Student: Which surface of the target does this binder cover?

Tutor: Mainly a helix face and the loops beside it, on a polyketide cyclase from Gryllotalpicola. The 63-residue minibinder lays its third helix there. All structures and changes in binding are predictions, not measurements.

Student: The target sequence is: MPTTFGSFAIERTVPASPARVFACFADDTEKRAWFTGPDGFVEKAPRTFDFRVGGDEFNSVGTPDGPAHVFRAHYYDIVENERIVYAYEMYDGETRSSVSVATIEIAPVGDETKLTITESGVFFGDPAEADGRRHGTILLVNVIVAYLAGELVR

The binder starts as: MTREEDEEILRELLEYLRGGRLTQEEMMEAYRRALERVSSPEIQARAELAVAFFAIHGINVPR

Predicted complex (target, then binder):
């Protein structure tokens, strides 16, 4: 059964300090504000968020009658306000759809931040899923910027 | 455009995303068209979150 390799790098200047941007990824309350399911989706299993080297993150979200869409991550490297490296799996129900490594890099640009997200991974299903991950991650950065601007209201 | 009108556009987008087998191109086009109609930054962000979620998780990828 063939697999698909996908990789990308996204770079964005974000109008917030490095510490504010880092907190979006490091603080459970902040991350669950932007890294969540859309309207009509509910938590399908208890979330965990252990933000430390060797810690794990888990979330499971879906419609009440639909399958769980699962994110499972393990943190390998964390440098406060500068870098986060983790590996993660995505599941559709109990079926693993991908395995990826992600790096988040945070650097000051004046009063703002250069945010760089670099990912690579393998996809076990439809090859288009790799392209979807890239497109979706670009949009997710826009969601983070909206969150930082106080514009992500549910 | 009113908040109520923006909310309806978002609801239509979510229904479309959930209802069918969509290519990435079709999802991105639906997103783009919804954003042209919505004036509220908050509703734009929620629409963006929805499309990001579907694209990242591959929810409507054709078989």
């Amino acid at each position: 059964m063939p697999t698909t390799f996908g990789s990308f790098a996204i770079e964005r200047t974000v109008p917030a300090s490095p510490a504010r941007v880092f907190a979006c990824f490091a603080d459970d309350t902040e991350k669950r504000a932007w890294f969540t399911g859309p309207d009509g989706f509910v938590e399908k299993a208890p979330r965990t968020f252990d933000f430390r080297v060797g810690g794990d993150e888990f979330n499971s979200v879906g419609t009440p009658d639909g399958p769980a869409h699962v994110f499972r991550a393990h943190y390998y490297d964390i440098v406060e306000n500068e870098r986060i490296v983790y590996a993660y799996e995505m599941y559709d129900g109990e079926t693993r759809s991908s395995v990826s490594v992600a790096t988040i890099e945070i650097a000051p640009v004046g009063d703002e931040t250069k945010l760089t997200i670099t990912e690579s991974g393998v996809f076990f299903g439809d090859p288009a899923e790799a392209d979807g991950r890239r497109h979706g991650t670009i949009l997710l950065v826009n969601v983070i910027v909206a969150y930082l601007a106080g514009e992500l209201v549910r | 455009m009113t908040r109520e009108e923006d909310e309806e556009i978002l609801r239509e987008l979510l229904e479309y995303l959930r209802g069918g087998r969509l290519t990435q191109e079709e999802m991105m086009e639906a997103y783009r068209r919804a954003l042209e109609r919505v004036s509220s930054p908050e509703i734009q962000a929620r629409a963006e979150l929805a499309v990001a979620f579907f694209a990242i998780h591959g929810i409507n990828v054709p078989r």

What does swapping A to F at position 55 of the binder do?

Tutor: A55, in the third helix, touches only target G132. The swap is predicted to improve binding, so this variant becomes the baseline, the design that further swaps build on. The ring spreads over target G132, H135, G136 and L139. Glycines have no side chain, so they probably leave a hollow that a larger hydrophobic residue fills.

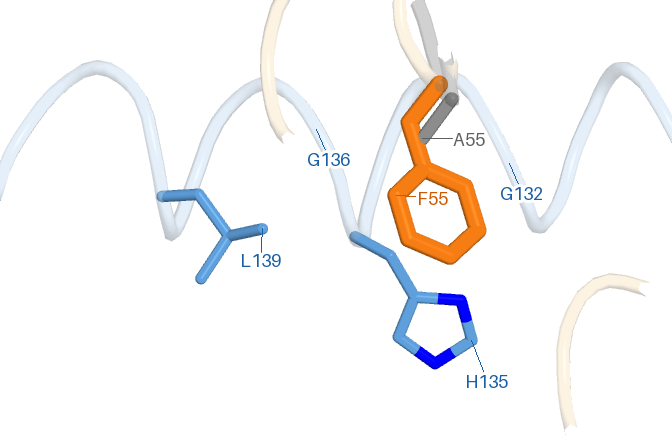
A to F at position 55, with the old side chain gray, the new one orange, and target G132, H135, G136 and L139 blue. In every panel, a dashed line is a polar contact in that particular model; some don't hold up in repeat predictions, and the text doesn't count them.

Student: And next door, F to V at position 54?

Tutor: F54 rests against target F41. The variant is less likely to bind, by the model, and is dropped. Valine finds no steady partner, apparently being too short to reach that aromatic ring.

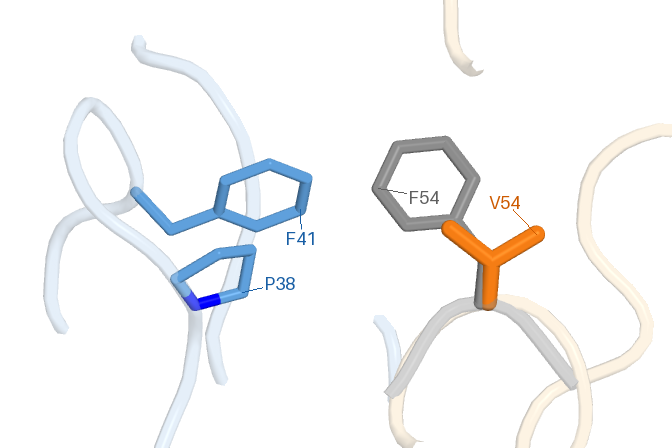
F to V at position 54, beside target P38 and F41.

Student: What about V to R at position 61?

Tutor: Binder V61, in the tail after the third helix, has no lasting contact. Predicted binding is about the same, so valine stays. Arginine forms a salt bridge with target E129, but water may compete too well for the pair to add much.

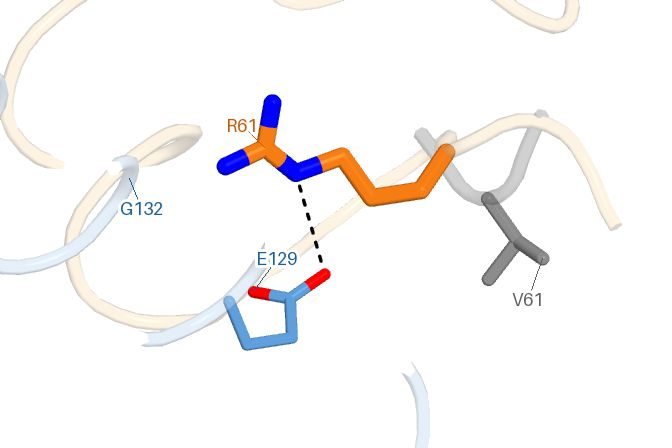
V to R at position 61, near target E129 and G132.

Student: Suppose we combine R to Q at position 18, P to K at position 41 and E to L at position 48.

Tutor: R18, in the first helix, grazes target F41 and T63. In the third, P41 meets target E151, while E48 lies on target L139, N142 and V143, hydrogen-bonding to N142. This is a predicted gain, and all three swaps enter the baseline. The new residues keep the same neighbours, minus that hydrogen bond. Removing a charge from a hydrophobic patch plausibly helps, though no swap can be credited alone.

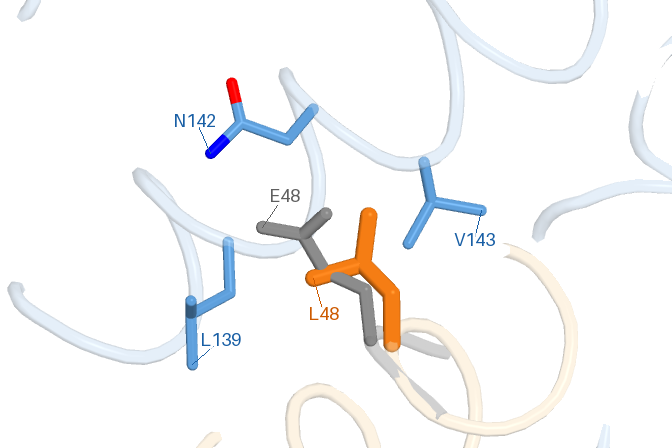
E to L at position 48, against target L139, N142 and V143.

Student: How about Q to F at position 24, A to V at position 45 and L to E at position 48?

Tutor: Q24, in the second helix, hydrogen-bonds to the backbone of target A128. A45 touches target E151 and L152, and L48 covers the patch just described. The set is predicted to impair binding and is discarded. F24 has no stable contact, V45 meets target A146 and L152, and E48 regains its hydrogen bond. The returning charge or the lost Q24 bond could be responsible.

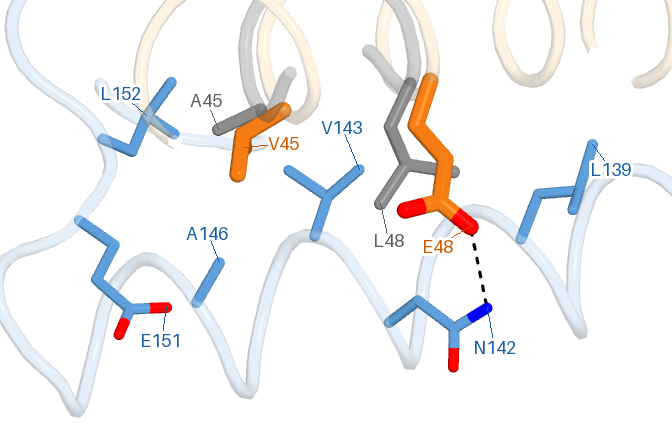
L to E at position 48 and A to V at position 45, with target L139, N142, V143, A146 and L152.

Student: What does V to R at position 61 do on this baseline?

Tutor: Here binder V61 lies against target D126, A128 and E129. The prediction is essentially unchanged, as is the baseline. Arginine pairs with target E129 but leaves the others, perhaps an even trade.

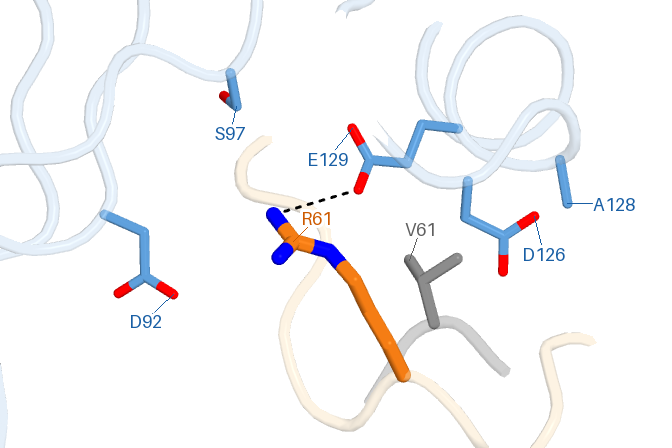
V to R at position 61, near target D126, A128 and E129.

Student: And K to R at position 41?

Tutor: Binder K41 leans on target E151. Modelled binding holds level, and lysine remains. Arginine adds a salt bridge to that glutamate, but both side chains are positive, so the attraction may be similar.

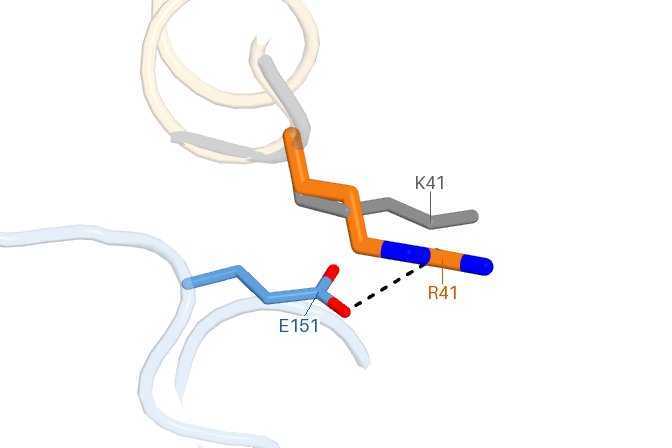
K to R at position 41, beside target E151.

Student: What of L to I at position 14, A to V at position 45 and I to V at position 59?

Tutor: L14, in the first helix, touches target D39; A45 touches target E151 and L152; and I59, in the tail, touches target H69. No real change is predicted, and none is kept. Those contacts persist, with I14 adding target P38 and V45 adding target A146. These conservative swaps seem merely to redistribute packing, since binder L49 loses P38.

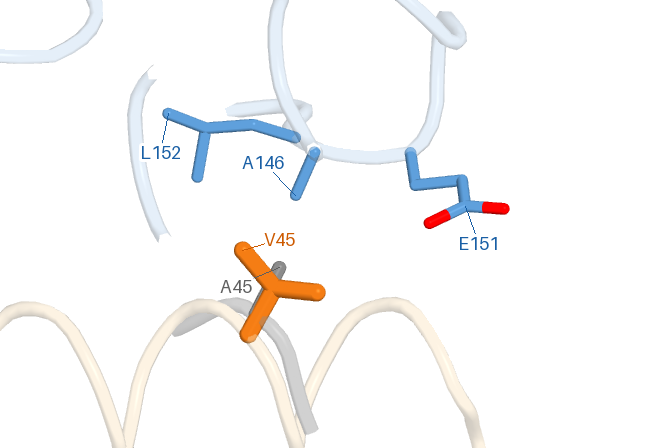
A to V at position 45, with target A146, E151 and L152.

Student: And L to I at position 14 and A to V at position 45, this time with F to V at position 54?

Tutor: L14 and A45 start as before, with F54 on target F41. The variant is about as likely to bind, by the model, so the baseline stands. V54 again lacks a partner, but binder Q18 now reaches target F41. That may cushion a swap that was a predicted loss alone on the earlier baseline.

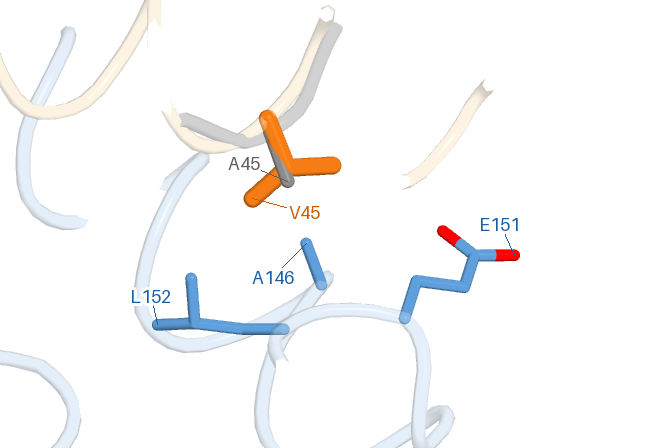
A to V at position 45 in this combination, near target A146, E151 and L152.

Student: What happens with E to N at position 42?

Tutor: E42, near the start of the third helix, contacts target V153. The predicted loss is large, and the swap is rejected. The model cannot place the binder reliably, so no contacts explain it. Asparagine's weaker taste for helices is one possibility.

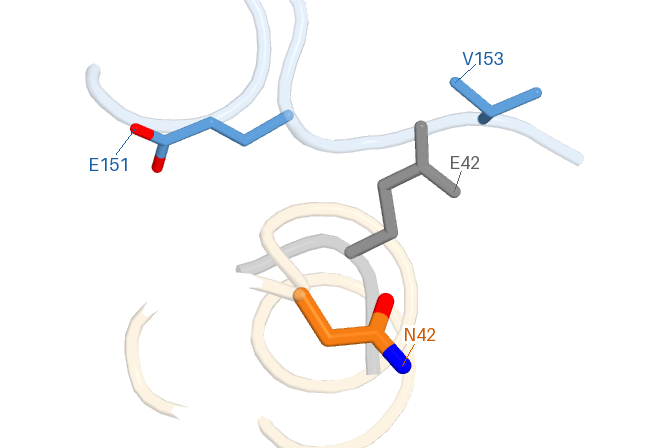
E to N at position 42, overlaid on the baseline pose near target E151 and V153.

Student: And L to A at position 48?

Tutor: L48 covers target L139, N142 and V143. Predicted binding hardly moves, and leucine is retained. Alanine only brushes L139 and V143, while binder Y31 and V51 take up contact with L139. This suggests that avoiding glutamate here matters more than supplying bulk.

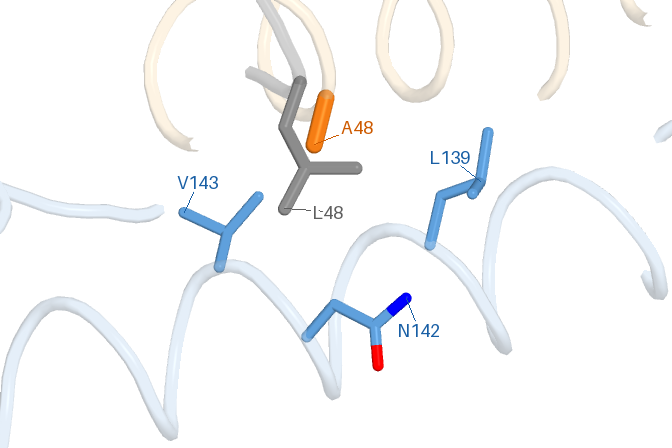
L to A at position 48, facing target L139, N142 and V143.

Student: Take A to V at position 52, F to R at position 54 and I to T at position 56.

Tutor: A52 sits on target L139 and F54 on target F41. I56 touches target G136 and T137, with a backbone hydrogen bond to target R133. The variant is far less likely to bind, by the model, and is set aside. V52 reaches target L139, L140 and V143, R54 holds nothing steadily, and T56 keeps the bond but loses T137. Valine may crowd a close fit, as binder L49 loses target W34 and V143, but the two polar replacements could also be costly.

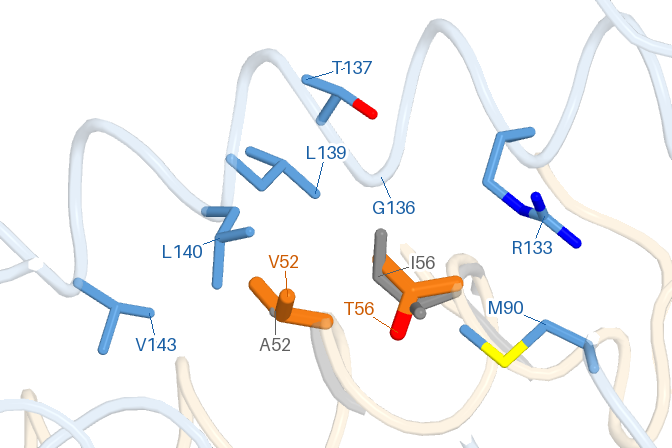
I to T at position 56 and A to V at position 52, with target R133, G136, T137, L139, L140 and V143.

Student: What about Q to M at position 24, V to W at position 51 and I to L at position 59?

Tutor: Q24 bonds to target A128, V51 skims target L139, and I59 meets target H69. Together the swaps are predicted to impair binding severely, and none survives. M24 shifts to target D131 and H135, and L59 keeps H69. W51 settles on L139 while binder L48 loses target L139 and V143, so the bulky tryptophan may displace its neighbour.

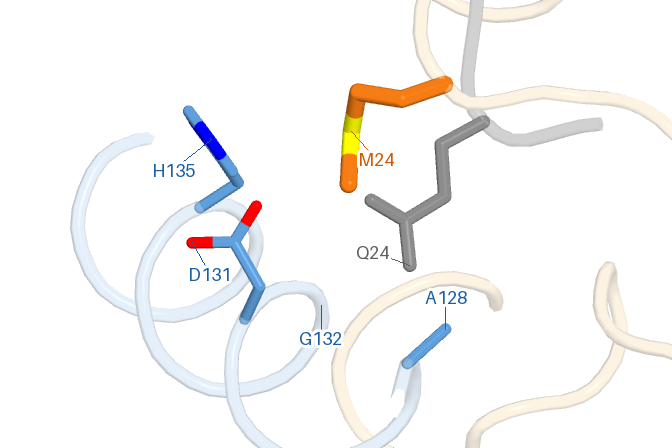
Q to M at position 24, near target A128, D131, G132 and H135.

Student: And R to F at position 46, A to V at position 52 and F to V at position 55?

Tutor: R46 forms a salt bridge with target D39, A52 touches target L139, and F55 covers the target's glycine hollow. This is a large predicted loss, leaving the baseline in place. F46 trades the bridge for target L152, V153 and R154, V52 again adds target L140 and V143, and V55 scarcely reaches the glycines. An emptied hollow and crowding at position 52 are both plausible causes.

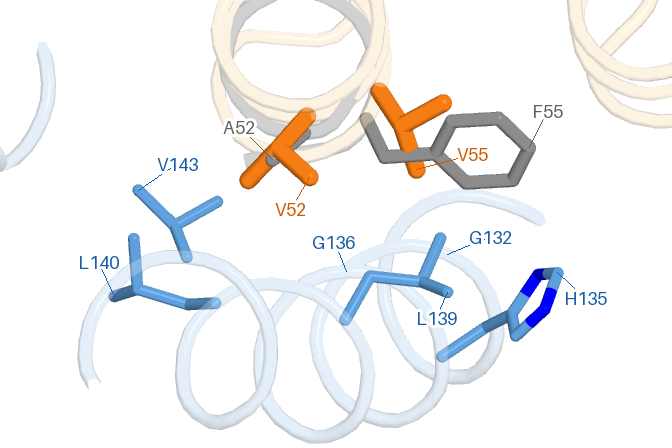
A to V at position 52 and F to V at position 55, with target G132, G136, L139, L140 and V143.

Student: How does M to D at position 28 fare?

Tutor: M28, in the second helix, rests on target L139. The computed result is a tie, so methionine stays. Aspartate hydrogen-bonds to target H135 instead, which may offset the lost hydrophobic contact.

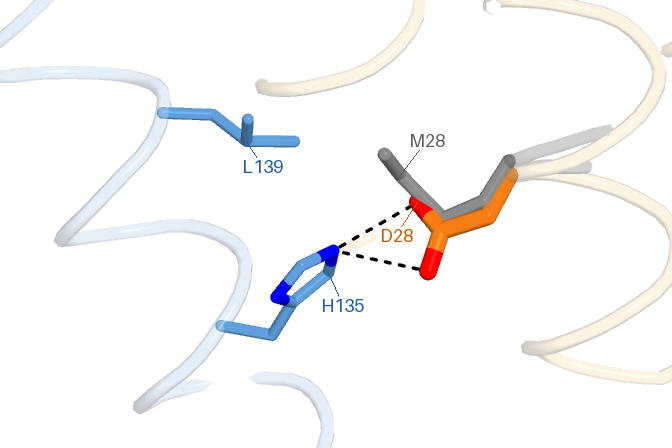
M to D at position 28, beside target H135 and L139.

Student: Consider A to I at position 45, A to G at position 50 and A to P at position 52.

Tutor: A45 touches target E151 and L152, A50 target P38, and A52 target L139. The model finds this variant much less likely to bind, and it is dropped. No trustworthy bound arrangement emerges. Proline breaks helical hydrogen bonding and glycine adds flexibility, so the third helix may be destabilized.

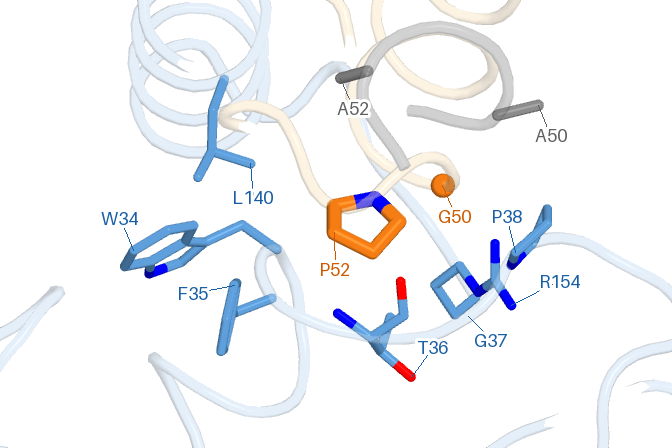
A to P at position 52 and A to G at position 50, overlaid on the baseline pose near target W34, T36, P38 and L140.

Student: What about R to Y at position 46, L to I at position 49 and F to I at position 55?

Tutor: R46 pairs with target D39, L49 nestles among target W34, T36, P38, V143 and L152, and F55 fills the hollow. Predicted binding is comparable, and the baseline holds. Y46 lies on target L152 and R154, I49 keeps target T36, V143 and L152, and I55 covers target G132, H135 and G136. Isoleucine seems large enough for the hollow, and the salt bridge looks dispensable in this combination.

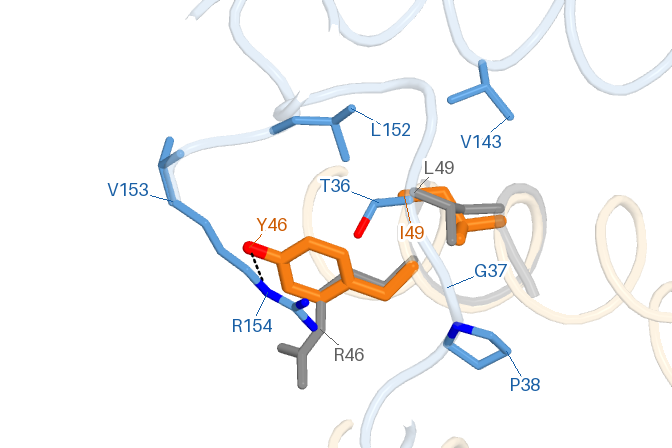
L to I at position 49 and R to Y at position 46, with target T36, P38, V143, L152 and R154.

Student: And E to K at position 42?

Tutor: E42 touches target V153. The swap is predicted to be neutral and is not adopted. Lysine contacts target E151 and V153. Since charge reversal is tolerated, asparagine's problem is probably not the missing negative charge; lysine and glutamate are both long and suit helices.

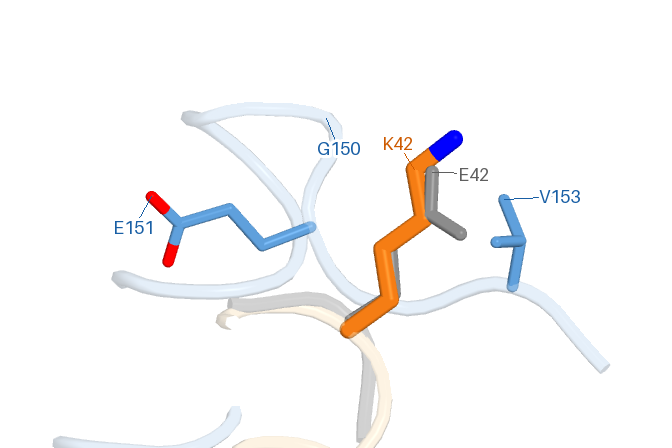
E to K at position 42, near target G150, E151 and V153.

Student: What does H to R at position 57 do?

Tutor: H57, at the end of the third helix, lies against target H69 and M90. Expected binding stays much the same, so histidine remains. Arginine keeps both contacts and hydrogen-bonds to target N59 and the backbone of target H69. The cost of immobilizing a long, charged side chain may cancel that benefit.

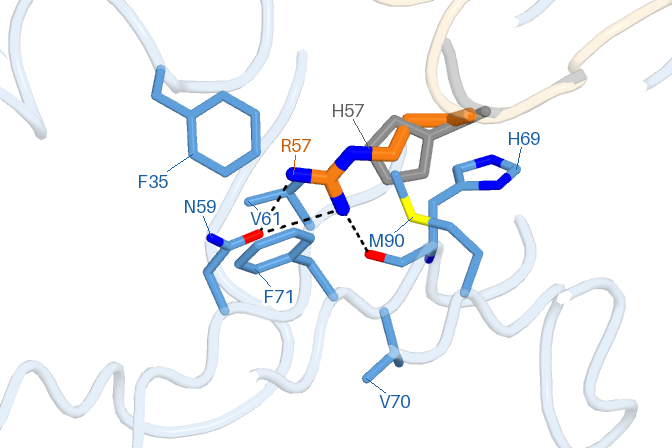
H to R at position 57, with target N59, H69 and M90.

Student: Which design is best overall?

Tutor: The one carrying A to F at position 55, R to Q at position 18, P to K at position 41 and E to L at position 48. It is predicted to bind far better than the start, with a confidently modelled interface.

Its sequence is: MTREEDEEILRELLEYLQGGRLTQEEMMEAYRRALERVSSKEIQARALLAVAFFFIHGINVPR

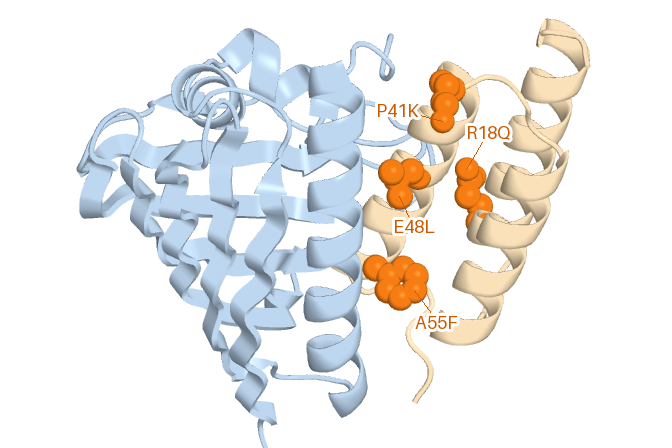
The whole final complex, with the target pale blue, the binder pale orange and side chains that differ from the start as orange spheres.

Student: So what does this target want from a binder?

Tutor: The predictions favor an intact helix with a hydrophobic face. The clearest preference is a large nonpolar side chain at binder position 55, over target G132 and G136. Position 48 appears to suit leucine or alanine, beside target L139 and V143. Binder L49, F53 and F54 cover the target's surface around P38 and F41, and binder I56 meets the target helix, although F53 is never varied. Position 52 is probably best left as alanine, and position 42 long and helix-friendly.

The predictions disfavor asparagine at 42 and, in some settings, a shortened side chain at 54. On evidence from combined swaps only, they also discourage glycine or proline within the helix, tryptophan at 51, and valine at 52 or 55. Extra salt bridges and hydrogen bonds around the rim bring no clear predicted gain.